The starting design is an antibody Fv that sits mostly against the surface loops of its target, thioredoxin.

Target sequence: MKIEIYGTGCAKCRKLYQMVTETVKEMGVQAEVVKIEDLQAMMDKGVMITPALFINGEAVSAGRVPKKEEIVRMIKGDDN

Starting design: VH: QVQLQESGPGLVKPSQTLSLTCSFSGFSLSTSRVSMGWIRQPSGKGLEWLAYIYSNDNKDYNPSLKSRLTISKDTSKNQVSLKITSVTAADTAVYFCARATLRTFDYWGQGTLVTVSS VL: DIQMTQSTSSLSASVGDRVTITCRASQRISKWLAWYQQKPGKAVKLLIYYSSELESGVPSRFSGSGSGTDYTLTISSLQQEDFATYFCQQAFDNRATFGQGTKLEIK

Predicted structure:
């Protein structure tokens, strides 16, 4: 499982990264969690709103820090 | 060609609600994945950001004003609106709407003056 | 809050001069910095985004640079139409904050 967080590195971006990393660890899921802070990478991905959360290449959230319960559902692969 | 036009009441009495509308053309919020924001400028002063509304309907407000602000959009009408409750003389300003991508405002309206006076 | 400081409120120069306007952030903003031009009676115009990227349609005499907390806007050869007020704005977090502005007056 690959989880990507696009963002500038601001407080919201750091909070989302911490919550996702902690949630993956608590769930025992094997996942690569990466932060992407490069403008060109955002443009290439079509990211216009940050923070943006992607799971296995699919956008699941943009412009907010989802609640932990939402992140759990997104990682399990159910609809949000 | 992107165009933005603010409209507002011109004159508002203290304690009333200020309502502003931004009408735009040349893009659609539903397909462009851009954001809209409101910025104000009191006469002879700097720019103060008020709110963002994102294409996915998430919102951000200036924390110092958050309790008085409501931003909304109507994508079918290509409009974004701002309400400011309980206005005072400190709310007298030129109000701008602007389009944003990655929190940078690439197109601005001409602004509309709102005066709060009894 | 991220405060944006433009230490020079007014600056005078002649046509043809090279002009530099500075902006300082209260914390590192990782090049998420925009520059705007404001003229009386006209809509505000984006000049530079991401510290150094020139917005489409902006004359090449405008350039931006900087990293961390310190950023500059440069006009390489000042023109008559460049008389305006210039604002920086951080795009790092979800709360836009602007510098106080630098008014450029042409001698």
């Amino acid at each position: 499982m690959k989880i990507e967080i696009y963002g500038t590195g601001c407080a919201k971006c750091r909070k989302l990264y911490q919550m996702v990393t902690e949630t993956v660890k608590e769930m025992g899921v094997q996942a690569e969690v990466v932060k992407i802070e490069d403008l060109q990478a955002m443009m290439d991905k079509g990211v216009m709103i940050t923070p943006a959360l992607f799971i296995n290449g699919e956008a699941v959230s943009a412009g907010r820090v989802p609640k932990k319960e939402e992140i759990v559902r997104m990682i399990k692969g159910d609809d949000n | 060609q992107v165009q933005l036009q603010e409209s507002g009441p011109g004159l508002v009495k203290p304690s009333q609600t200020l309502s502003l509308t931004c009408s735009f053309s040349g893009f659609s919020l539903s397909t462009s994945r851009v954001s809209m924001g409101w910025i104000r400028q009191p006469s002879g002063k700097g720019l103060e950001w008020l709110a963002y509304i994102y294409s996915n309907d998430n919102k951000d407000y200036n924390p110092s004003l958050k309790s008085r602000l409501t931003i909304s959009k109507d994508t079918s009408k290509n409009q974004v609106s701002l309400k400011i409750t309980s206005v005072t003389a400190a709310d007298t300003a030129v109000y701008f709407c602007a389009r944003a991508t990655l929190r940078t405002f690439d197109y601005w309206g001409q602004g509309t003056l709102v005066t709060v006076s009894s | 809050d991220i405060q944006m400081t433009q230490s020079t409120s007014s600056l005078s120069a002649s046509v043809g001069d090279r002009v530099t306007i500075t902006c300082r952030a209260s914390q590192r903003i990782s090049k998420w910095l925009a520059w705007y031009q404001q003229k009386p009676g006209k809509a505000v115009k984006l000049l530079i985004y991401y510290s150094s990227e020139l917005e489409s349609g902006v004359p090449s005499r405008f350039s931006g640079s900087g990293s961390g907390t310190d950023y500059t806007l440069t006009i390489s050869s000042l023109q008559q139409e460049d008389f305006a007020t210039y604002f920086c704005q951080q795009a790092f977090d979800n709360r836009a904050t602007f510098g106080q502005g630098t008014k450029l007056e042409i001698k």

All structures and binding changes here are computed, not measured. Numbering is sequential along each chain, and antibody residues are marked heavy or light.

Heavy R33, T101 and L102 gather around target M48, while light W32, Y49 and Y50 surround target L39. Light F92 lies along target T8 to C10. Heavy N56 and N58 hydrogen-bond to the backbone of target A62, and heavy D60 forms a salt bridge with target K12.

True or false: light Y50W changes predicted binding very little?

Prediction: False; binding deteriorates sharply. The tyrosine rests against target L39, but with tryptophan the antibody cannot be placed reliably. The larger ring may not fit.

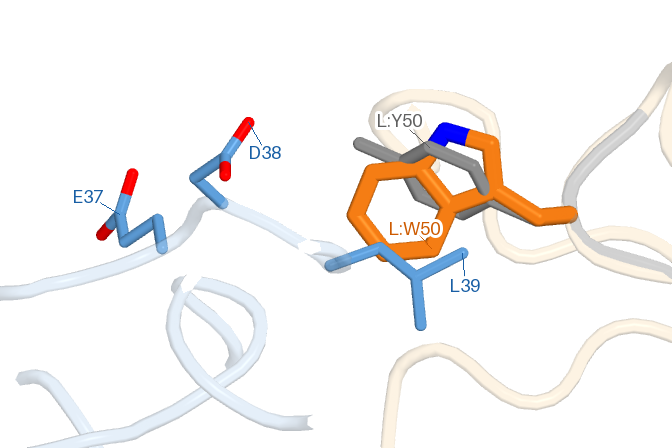
Light Y50W overlaid on the earlier pose, with the old side chain gray, the new one orange, and target E37, D38 and L39 blue. In every panel, a dashed line is a polar contact in that particular model; the text counts only contacts that most of the models share.

Does light S30N weaken or strengthen the modelled grip?

Prediction: It strengthens it. Serine only grazes target T8, whereas asparagine hydrogen-bonds to its backbone, probably thanks to its longer reach. This mutant becomes the best design so far, and light N30 carries forward.

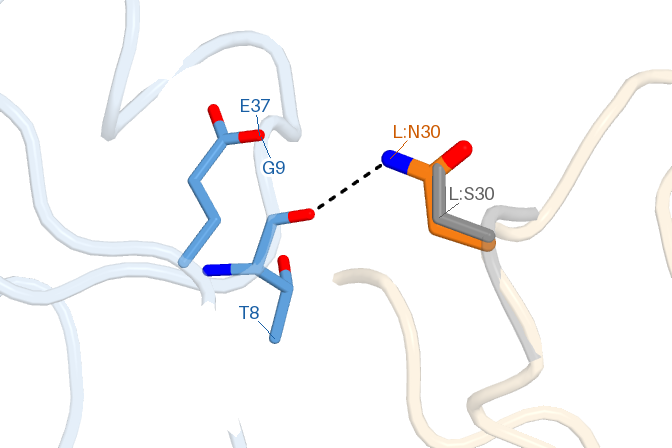
Light S30N beside target T8, G9 and E37.

What's the likely effect of light W32F?

Prediction: A large loss in binding. Tryptophan spans target T8, L39 and M42, and the mutant has no dependable pose. Phenylalanine is still aromatic, but may be too small to bridge them.

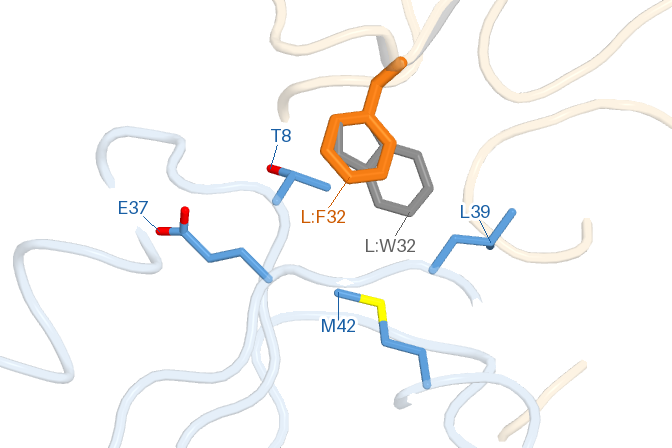
Light W32F overlaid on the earlier pose, near target T8, L39 and M42.

Does pairing heavy R33W with heavy R103Y do anything to binding?

Prediction: Yes, it weakens it greatly. In the best design so far, heavy R33 touches target G46 and M48 and hydrogen-bonds to the G46 backbone, while heavy R103 bonds to the backbone of target T50. The mutant's placement is uncertain. Rigid rings may struggle to follow these loops, though neither replacement can be blamed alone.

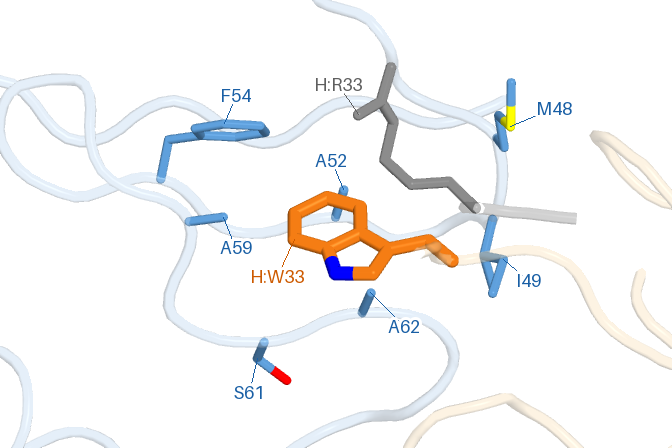
Heavy R33W with target residues including M48, I49 and A62.

Would heavy R103F with light N94V bind better or worse than the best design so far?

Prediction: Worse. Phenylalanine cannot make arginine's hydrogen bond and merely brushes target T50, and valine loses asparagine's contact with target K12. Heavy Y54 gains packing against target G63, and heavy L102 against target I49 and T50, apparently without making up the difference.

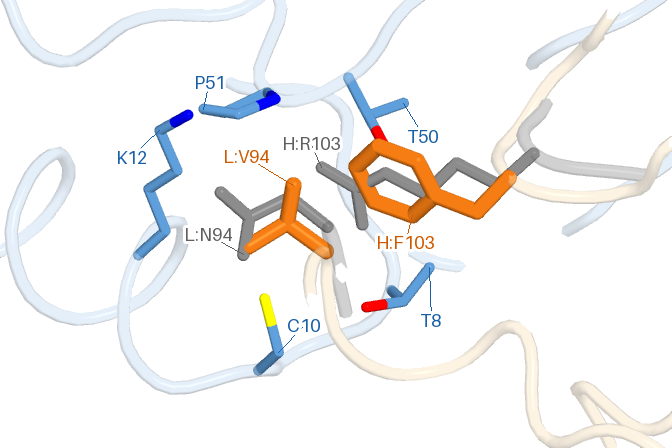
Heavy R103F and light N94V with target T8, C10, K12, T50 and P51.

True or false: heavy T101I with heavy R103K makes little difference?

Prediction: False; binding deteriorates badly. The original residues contact target M48 and the T50 backbone, respectively. Now the antibody shifts, with isoleucine meeting target K76 and lysine skimming target E26 to G28. Heavy R33 also loses its bond to target G46, and light Y49 leaves target L39. Even modest-looking replacements can together unsettle a pose.

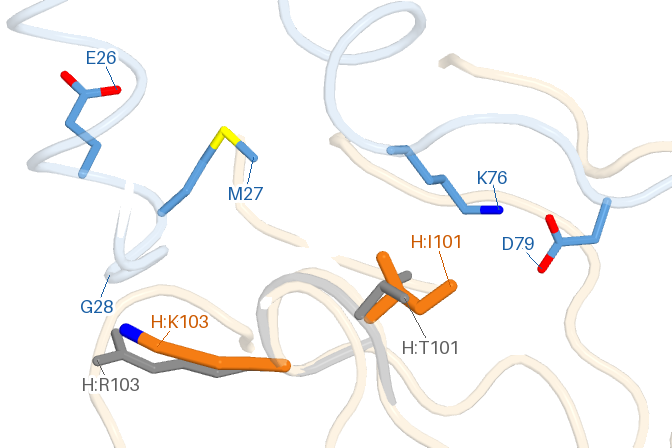
Heavy T101I and R103K near target E26, M27, G28 and K76, with the earlier binder overlaid on the mutant's pose.

Does light D93R loosen or tighten the hold on thioredoxin?

Prediction: It loosens it. Aspartate sits against target C10, but the mutant docks differently, with a backbone-to-backbone hydrogen bond from light R93 to target E26. A longer, positive side chain may be unwelcome near target K12.

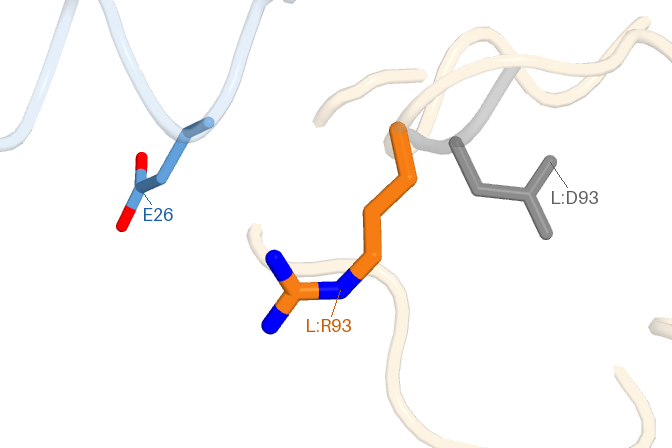
Light D93R and target E26, with the earlier binder overlaid on the mutant's pose.

What is light A91G likely to do?

Prediction: Likely no real change. Alanine and glycine both make only glancing contact with target T8, so the methyl group seems to contribute little. Alanine stays.

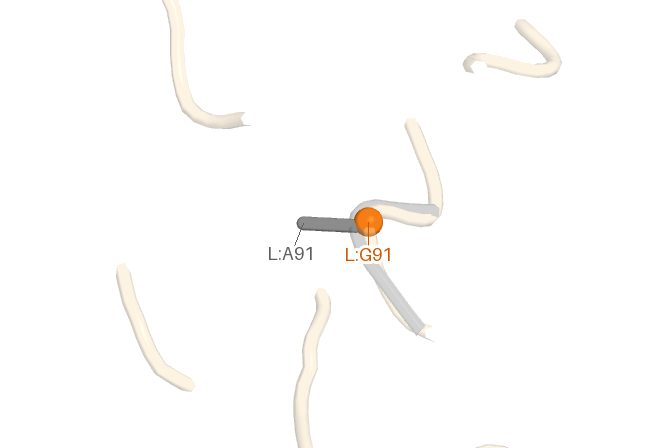
Light A91G, with no target residue close enough to draw.

Does light F92Q affect binding at all?

Prediction: Yes, it weakens it. Glutamine keeps this position's backbone hydrogen bond to target T8 and adds a side-chain bond to the T8 backbone. It still covers target T8 and G9, but both it and light D93 lose target C10. The ring's packing seems worth more than the added polar contact.

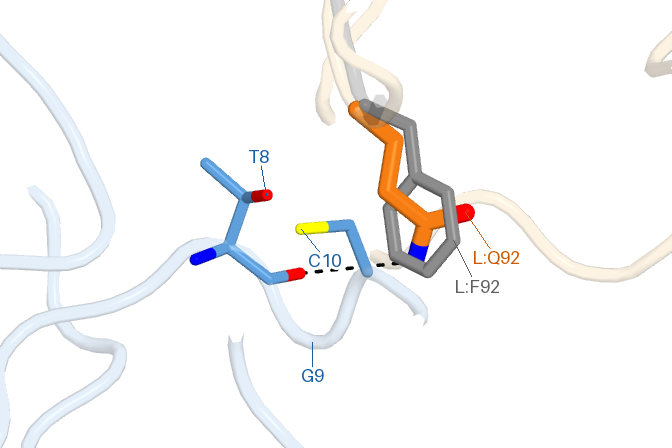
Light F92Q alongside target T8, G9 and C10.

Would the heavy R33K mutant bind better or worse than the best design so far?

Prediction: Better. Lysine keeps the positive charge and the packing against target M48, but gives up arginine's contacts with target G46, including the hydrogen bond. The contacts do not explain the gain. Heavy K33 carries forward with light N30.

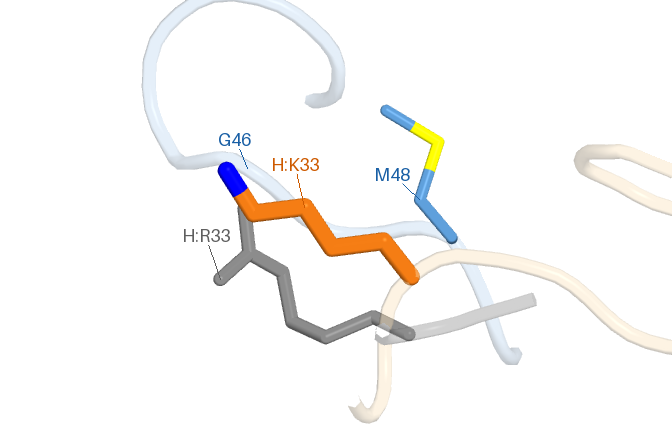
Heavy R33K beside target G46 and M48.

True or false: heavy Y54N with light Y50Q leaves binding much as it is?

Prediction: False; binding falls steeply. The heavy tyrosine leans on target I49 and the light one on target L39, and without them no convincing pose emerges. Small polar amides are plausibly poor partners for these hydrophobic residues, though their separate effects are unknown.

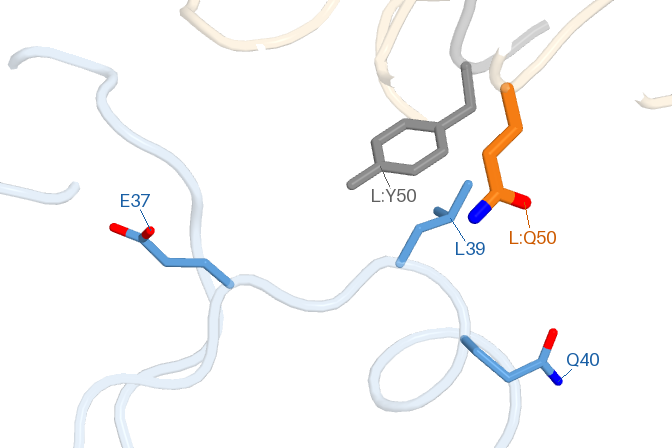
Light Y50Q with target E37, L39 and Q40.

Do light W32T and light Y50V together weaken or strengthen the grip?

Prediction: They weaken it severely. Both original rings press on target L39, with the tryptophan also reaching target T8 and M42. The mutant finds no trustworthy placement, perhaps because short, branched side chains leave this patch uncovered.

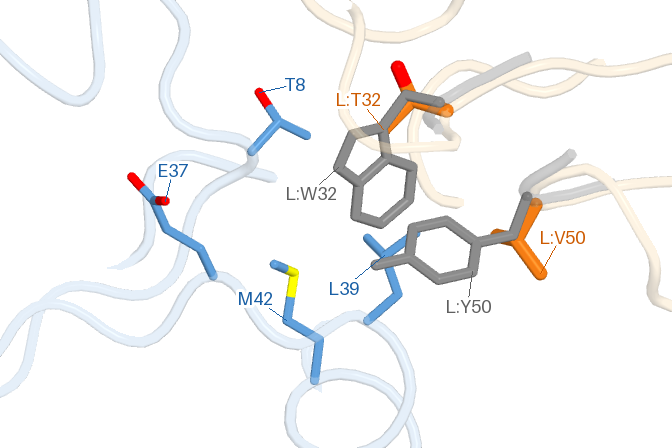
Light W32T and Y50V with target T8, E37, L39 and M42.

What's the likely effect of heavy N56I with heavy L102E?

Prediction: A large loss in binding. Heavy N56 hydrogen-bonds to the backbone of target A62, while heavy L102 nestles against target M42 and M48 and pairs with the M48 backbone. The mutant's pose is unresolved. Isoleucine's side chain cannot hydrogen-bond, and glutamate brings charge to a greasy patch; either could be responsible.

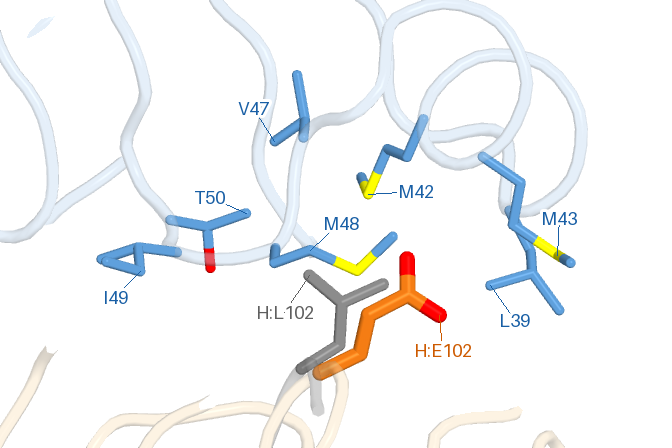
Heavy L102E overlaid on the earlier pose, near target M42, V47 and M48.

Does combining heavy A100V with light N94V do anything to binding?

Prediction: Yes, it strengthens it. Neither residue at heavy position 100 keeps a consistent target contact, and light V94 here touches target K12, as asparagine does. Heavy R103 gains a hydrogen bond to target T8, while light D93 loses target C10. Heavy V100 might help by shaping its loop, but the credit belongs to the pair, and both carry forward.

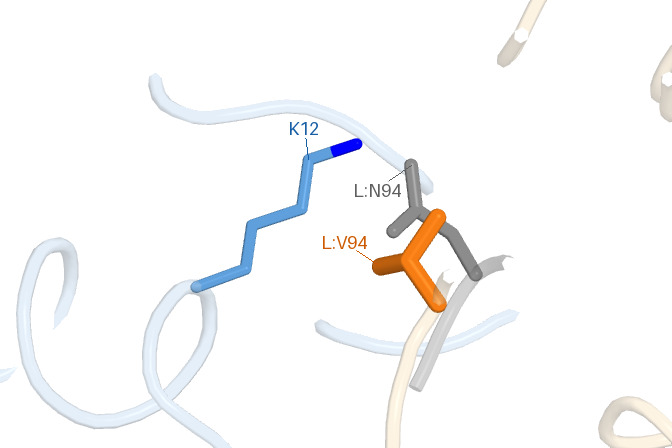
Light N94V beside target K12.

Would heavy V34A bind better or worse than the best design so far?

Prediction: Neither; about the same. Valine only skims target M48, and alanine makes no lasting contact, so there is probably little to lose. Valine stays.

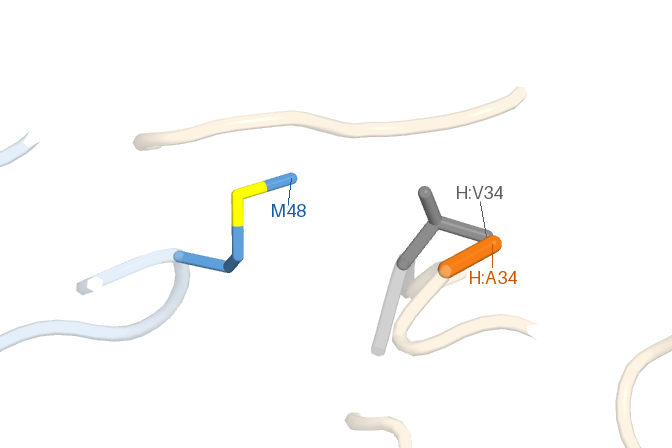
Heavy V34A near target M48.

True or false: heavy L102V with light Y50N hardly alters binding?

Prediction: False; binding deteriorates greatly. Heavy L102 fits against target M42, V47 and M48, and light Y50 against target L39. The mutant cannot be docked with any certainty. Both replacements shorten a side chain that meets hydrophobic surface, so lost packing at either site is a plausible cause.

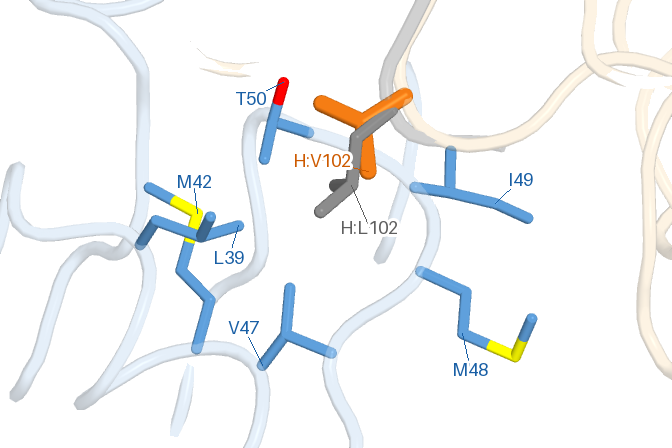
Heavy L102V overlaid on the earlier pose, near target M42, V47 and M48.

The best design overall combines light S30N, heavy R33K, heavy A100V and light N94V. It is predicted to bind far better than the start, with a confidently modelled interface.

Final design: VH: QVQLQESGPGLVKPSQTLSLTCSFSGFSLSTSKVSMGWIRQPSGKGLEWLAYIYSNDNKDYNPSLKSRLTISKDTSKNQVSLKITSVTAADTAVYFCARVTLRTFDYWGQGTLVTVSS VL: DIQMTQSTSSLSASVGDRVTITCRASQRINKWLAWYQQKPGKAVKLLIYYSSELESGVPSRFSGSGSGTDYTLTISSLQQEDFATYFCQQAFDVRATFGQGTKLEIK

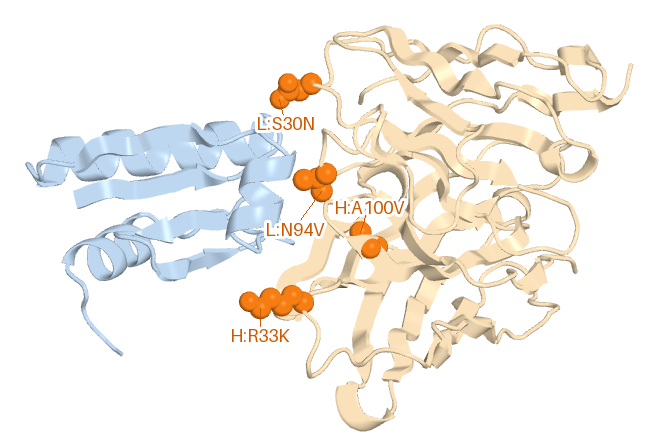
The final complex, with the target pale blue, the binder pale orange and side chains that differ from the start as orange spheres.

For this target, the predictions favor well-fitted hydrophobic packing: tryptophan at light 32 and tyrosine at light 50 around target L39, and phenylalanine at light 92 along target T8 to C10. They also favor keeping heavy L102 against target M42, V47 and M48, and heavy Y54 against target I49, although that evidence comes from paired replacements.

Around this core, the favored design has polar side chains that reach the target's backbone: light N30 to target T8, heavy R103 to target T50, and heavy N56 and N58 to target A62. Acidic heavy D60 meets target K12. Lysine is preferred over arginine at heavy 33, and valines at heavy 100 and light 94 are favored together.

The predictions argue against shrinking light W32, enlarging light Y50, making the packing residues polar or reversing the charge at light D93. An added hydrogen bond looks most useful when it costs none of that core packing.